The target was a Barwin domain-containing protein from Tremella mesenterica.

Target sequence: MELEKRIIHRGIGRFYIPGLGACGYQNGPKDYVVGIYASKFIEDRGGNCGQKVRITNVANGKTVVATTVDECQTCALDGLDISPPAFEAINDDRIGDGTLEIDWSFLPK

Starting minibinder sequence: LNFFLSQKESVKLKYEEKAAKHGVPEEKFERIFRESFENFEETFEEFKENYEEGDREGIERLIEAFSEAQHNLKEAFDEEVEKEEEKRRRLQ

Structure prediction before any mutation:
């Protein structure tokens, strides 16, 4: 069984504290959730809401899965806002300076 | 520590856009925002004075304070939006 080729985004993941997101969900600091860079969210008109992403910290190879719930208006291209438990899971339970170089992709719906 | 301030600014920009859309006056929004984040600001300044790397309890306190501020902001903002919409309905 061969896997379909996926688009891999390379960008900056930022620590963020969830609240009311662009998908209309209310999330909190213990949820495994992300906001995606604005141009992608706008291009897809919120079609990624509820879709899971796999996020890899480039520095250590650790991965986590989280759910798309928000638009990140201030992220750079291919960037994510990453909630505390997801961020810490791939950063040795630390926040550091609040940013990570990441690879990430959407998982199939 | 700067990521907390960056996130606060991101929240402010998000709600400024909503305030303009829903007709909430700028000075009312600014008061609501400031009051909602007052406890976070106090917690942040206290933590900044005593910050030591690896202080997970202090970081968790900041995360909780920020989350509470966002919750308070949403509730106060939604209440103000409803007041402004009711005014418009009664004037029509």
């Amino acid at each position: 069984m061969e896997l379909e080729k996926r688009i891999i985004h390379r960008g900056i993941g930022r620590f963020y504290i969830p609240g009311l997101g662009a998908c209309g969900y209310q999330n909190g600091p213990k949820d495994y959730v992300v906001g995606i860079y604005a141009s992608k969210f706008i291009e897809d008109r919120g079609g990624n809401c509820g879709q899971k992403v796999r996020i890899t910290n480039v520095a250590n190879g650790k991965t986590v899965v989280a759910t798309t719930v928000d638009e990140c208006q201030t992220c750079a291209l291919d960037g994510l806002d990453i909630s505390p438990p997801a961020f810490e899971a791939i950063n040795d339970d630390r926040i550091g300076d609040g940013t990570l170089e990441i690879d990430w992709s959407f998982l199939p719906k | 520590l700067n990521f907390f301030l960056s996130q606060k600014e991101s929240v402010k920009l998000k709600y400024e856009e909503k305030a303009a859309k829903h007709g909430v006056p700028e000075e009312k929004f600014e008061r609501i925002f400031r009051e909602s984040f007052e406890n976070f600001e106090e917690t942040f300044e206290e933590f900044k004075e005593n910050y030591e790397e690896g202080d997970r309890e202090g970081i968790e306190r900041l995360i909780e304070a920020f989350s509470e501020a966002q919750h308070n902001l949403k509730e106060a903002f939604d209440e103000e939006v409803e007041k402004e919409e009711e005014k418009r309905r009664r004037l029509q």

Nothing was tested at the bench, and all structures and effects on binding are computed predictions.

The first trial combined Q7N and D78L, and the predicted result was a gain in affinity. In the binder's first helix, N7 kept the glutamine's packing against target Y16 and added a hydrogen bond to the target's I17 backbone. Position 78 made no stable contact before or after. Elsewhere, binder K74 gained a hydrogen bond to target Q26, while binder K14 lost one to the target's L20 backbone. Both mutations were carried forward, their contributions unresolved.

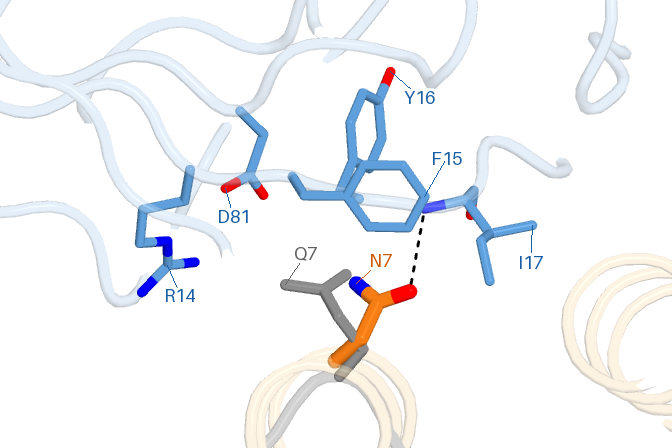
Q7N beside target F15, Y16 and I17, with the old side chain gray, the new one orange and target residues blue. Dashes in these pictures mark polar contacts in a single prediction; only those that persist from model to model count as bonds in the text.

Q70N, in the third helix, was predicted to leave the binder holding the target less tightly. Both amides hydrogen-bonded to the backbone of target I17 and P18, so the contacts did not explain the loss. The longer glutamine may have reached this loop with better geometry.

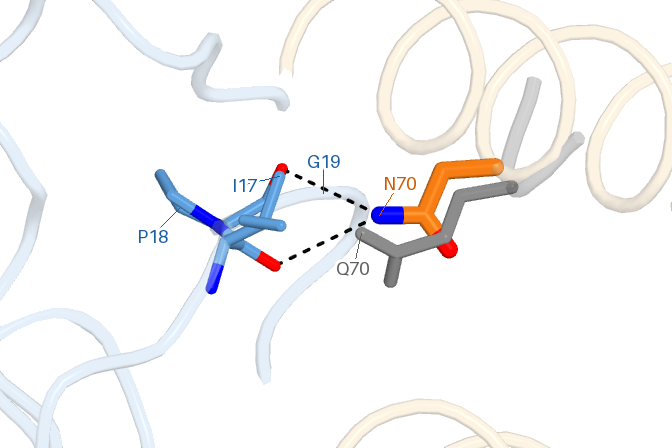
Q70N beside target I17, P18 and G19.

After K14A and K74A, modelled binding moved neither up nor down from the best design so far. A14 exchanged a salt bridge with target D70 for a backbone hydrogen bond to target Q73, while A74 still touched target L20 but lost the bond to Q26. The lysines' polar contacts thus seemed dispensable, although the mutations were not kept.

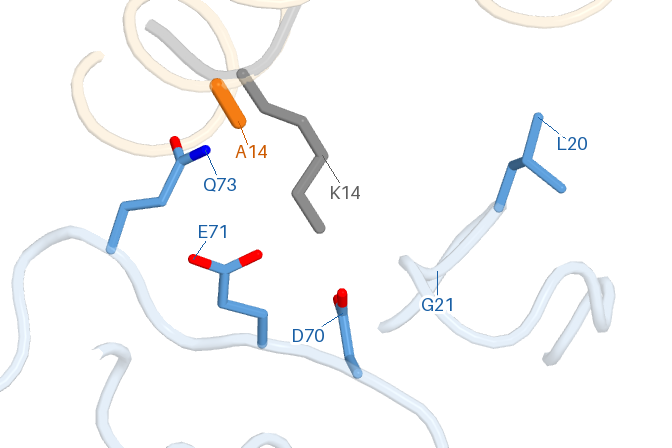
K14A near target L20, D70 and Q73.

For F66M, the prediction was no real difference in affinity. Methionine packed against target I17 as phenylalanine had, although binder Q70 lost its bond to the target's P18 backbone. A flexible hydrophobic side chain could apparently replace the ring. F66 was retained.

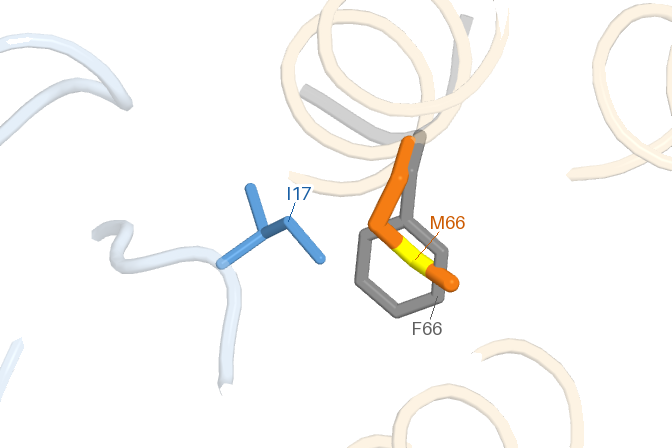
F66M against target I17.

Together, S67M and Q70E were expected to leave the binder far more weakly bound. M67 extended the serine's contact with target P29 to I17 and G28, and binder N7 gained packing on target I17, but E70 lost both backbone hydrogen bonds and only grazed the loop. Unlike glutamine, charged glutamate cannot donate a hydrogen bond to a carbonyl, a plausible cause, although crowding by methionine could also have contributed.

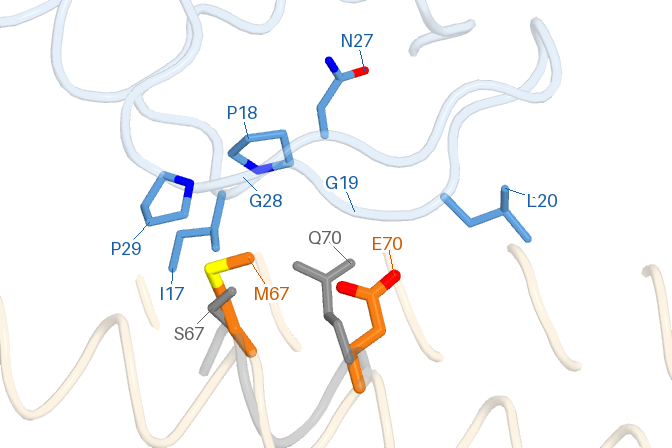
S67M and Q70E beside target I17 to L20, G28 and P29.

With S67A, computed binding held level. Alanine preserved the contact with target P29, suggesting that the hydroxyl was unnecessary, while binder E60 came near the like-charged target E88. The mutation was not adopted in this trial.

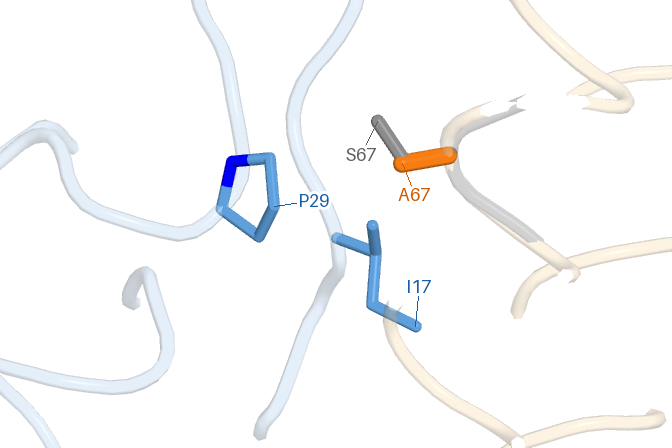
S67A near target I17 and P29.

The model's verdict on N7I was essentially unchanged affinity. Isoleucine gave up the bond to the target's I17 backbone but packed against both F15 and Y16. Binder K14 also regained its bond to target L20, and binder I59 met target I95. These gains may have offset the lost hydrogen bond. N7 stayed.

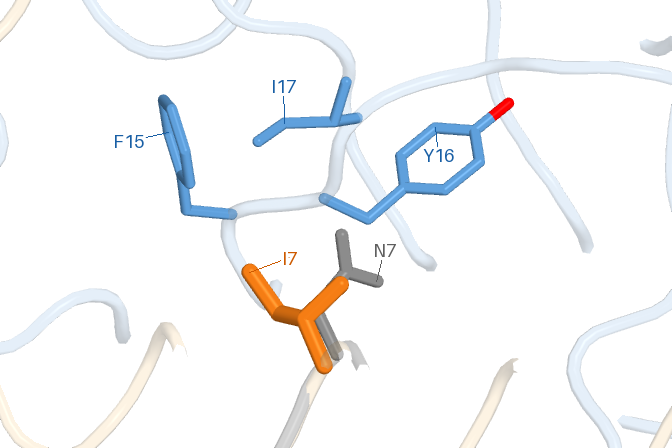
N7I beside target F15, Y16 and I17.

R56E with I63G left the binder less tightly bound in the prediction. Neither residue at position 56 made a stable contact here, whereas I63 had packed against target F15, I17 and P29, and glycine only brushed I17. New contacts from binder F4 and E53 did not make up the difference. Glycine both removes hydrophobic surface and destabilizes helices, making it the likelier cause, though it was not tested alone.

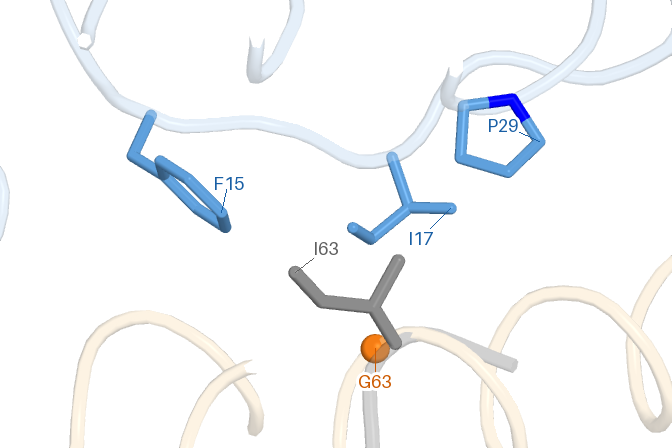
I63G facing target F15, I17 and P29.

Following S10Y and L13S, modelled binding moved downward. Tyrosine replaced the serine's hydrogen bond to target T74 with bonds to the E71 and Q73 backbone and packing on Q73 and T74. S13 lost the leucine's marginal contact with those last two residues. The ring may have fitted poorly despite its added contacts, or serine may have weakened the helix.

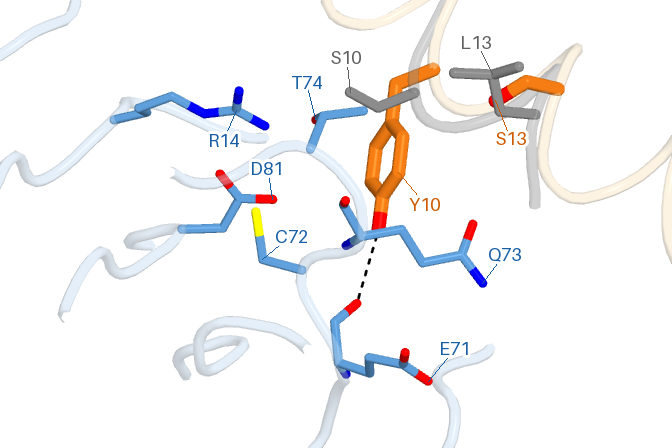
S10Y and L13S near target E71, Q73 and T74.

The predicted effect of S6R was a gain in affinity. Serine had made no lasting contact, but arginine reached from the first helix to pack against target R14 and hydrogen-bond to the G98 backbone. Arginines can stack despite their like charges, and the new contacts presumably outweighed the repulsion. This became the best design so far.

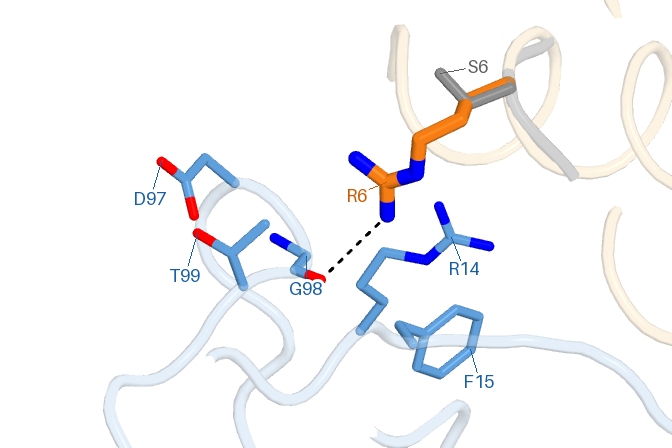
S6R beside target R14 and G98.

N7Q and K14F were expected to leave the binder gripping the target much less tightly. Q7 kept the Y16 contact and I17 backbone bond on the target and added packing on I17. F14 traded the salt bridge with target D70 for packing on L20. Since alanine had been tolerated at position 14, the lost charge seemed an insufficient explanation; the ring's bulk or the longer amide at position 7 may have mattered.

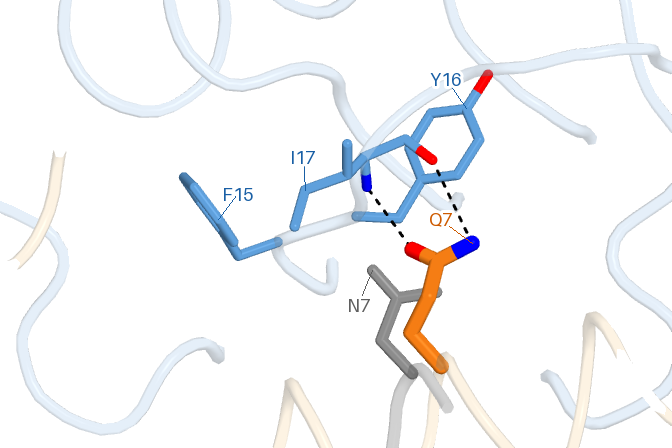
N7Q beside target F15, Y16 and I17.

With Y15M, computed binding declined. The binder's tyrosine had only skimmed target L20, and methionine made no stable contact. So small a change at the interface hardly explained the result, and the ring may instead have supported the binder's own fold.

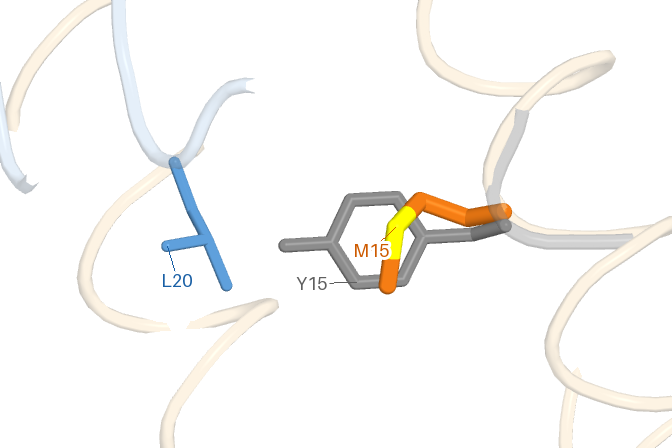
Y15M near target L20.

For L13I with E17K, the model indicated no appreciable change in affinity. I13 packed on target T74, K17 replaced a hydrogen bond to target Q73 with packing, and binder K14 bonded to the target's L20 backbone. This part of the first helix apparently tolerated even a charge reversal. Neither mutation was kept.

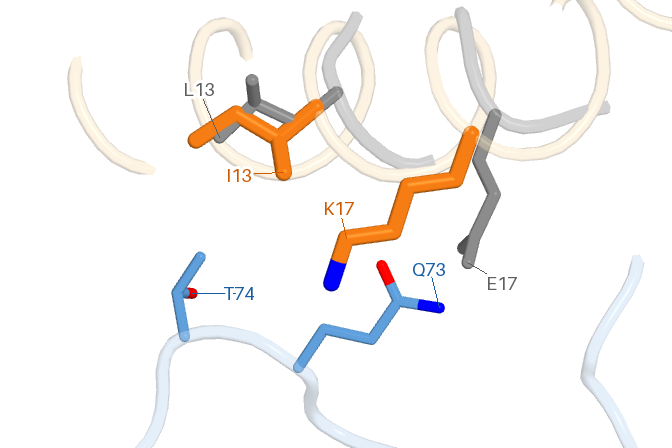
L13I and E17K beside target Q73 and T74.

F3P and S67A were predicted to leave the binder more tightly bound. Proline, which suits the first turn of a helix, kept contact with target I95 and G98, added D97 and relinquished F15. Binder F4 now packed on target F15 and I95, and binder I59 on I95, while A67 still met target P29. Because S67A alone had been neutral in an earlier background, the gain probably came from proline letting its neighbours repack. Both mutations were carried forward.

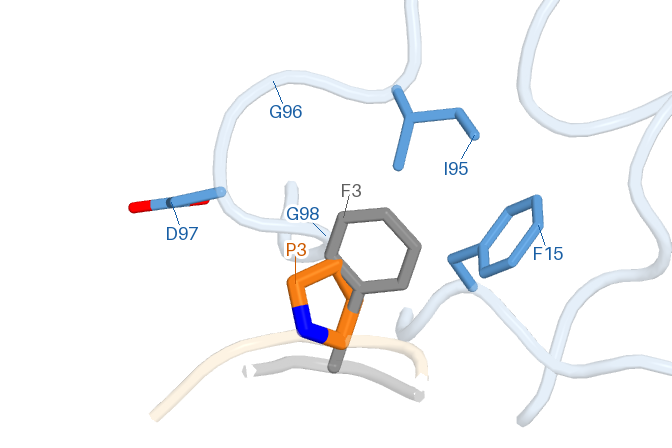
F3P near target F15, I95, D97 and G98.

After N7Y and R56Y, modelled binding fell steeply. Y7 packed on target Y16 and I17 but lost the backbone hydrogen bond. R56 had by now formed a salt bridge with target E88 and a bond to the D93 backbone, whereas Y56 only packed on and hydrogen-bonded to E88. Despite new contacts elsewhere, binder F4 and R6 lost their packing on target I95 and R14, respectively. Excess bulk at position 7, the lost salt bridge, or both could have been responsible.

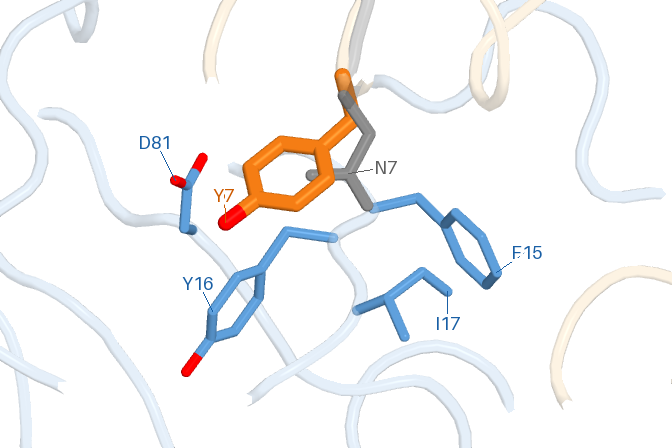
N7Y beside target F15, Y16 and I17.

The prediction for K74L was about the same affinity. Leucine kept the packing on target L20 without the hydrogen bond to Q26, again suggesting that this bond contributed little. K74 was retained.

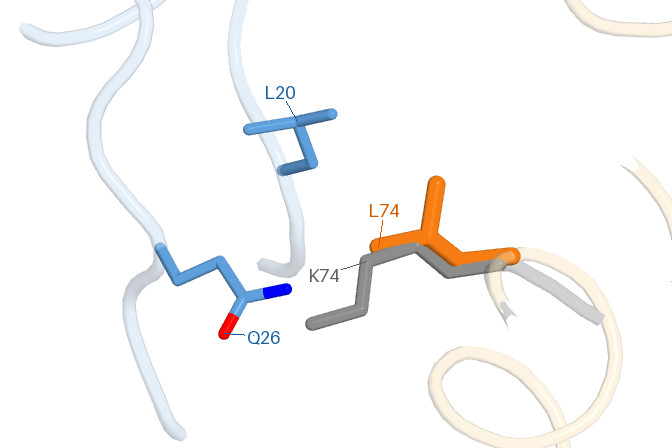
K74L near target L20 and Q26.

L1M and E17D were expected to leave the binder just as tightly bound. Methionine, like leucine, scarcely reached target D97 from the binder's N-terminus, and the shorter aspartate preserved the hydrogen bond to target Q73. Neither mutation was adopted.

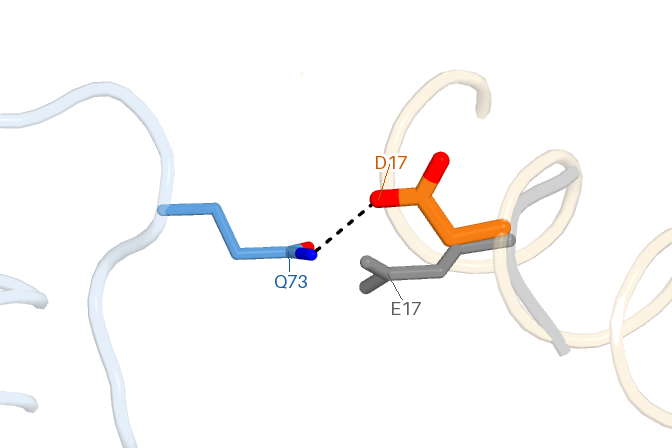
E17D beside target Q73.

The best design overall carried F3P, S6R, Q7N, S67A and D78L. It was predicted to bind far better than the starting design, with a confidently modelled interface.

Final sequence: LNPFLRNKESVKLKYEEKAAKHGVPEEKFERIFRESFENFEETFEEFKENYEEGDREGIERLIEAFAEAQHNLKEAFLEEVEKEEEKRRRLQ

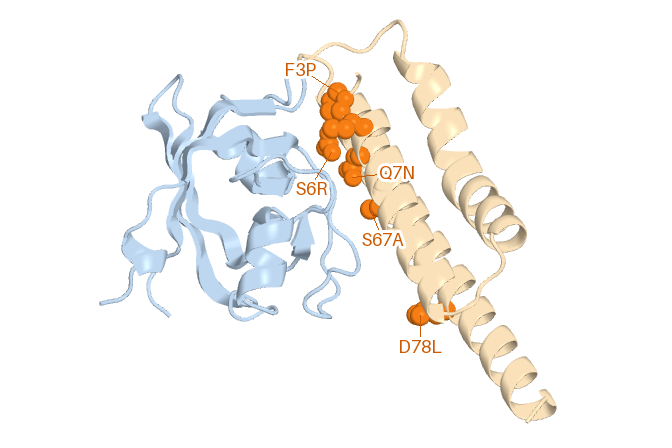
The final complex, with the target pale blue, the binder pale orange and side chains that differ from the start as orange spheres.

Overall, the predictions favored hydrophobic cover of target F15, I17, P29 and I95 by binder F4, I59, I63 and F66, with proline at position 3 and a small residue at 67. Around this patch, they favored glutamine at binder position 70 to bond to the target's I17 and P18 backbone, asparagine or isoleucine at 7 against target Y16, and arginine at 6 against target R14, with its hydrogen bond going to the target's F15 backbone in the final model. The best design also kept binder S10 against target T74, R56 against target E88, and tyrosine at 15, while binder positions 17 and 74 appeared permissive.

The predictions argued against asparagine at binder position 70 and methionine at 15. Less certainly, since these came in pairs, they disfavored glutamate at 70, glycine at 63, methionine at 67, serine at 13, a return to glutamine at 7, and aromatic rings at 7, 10, 14 or 56.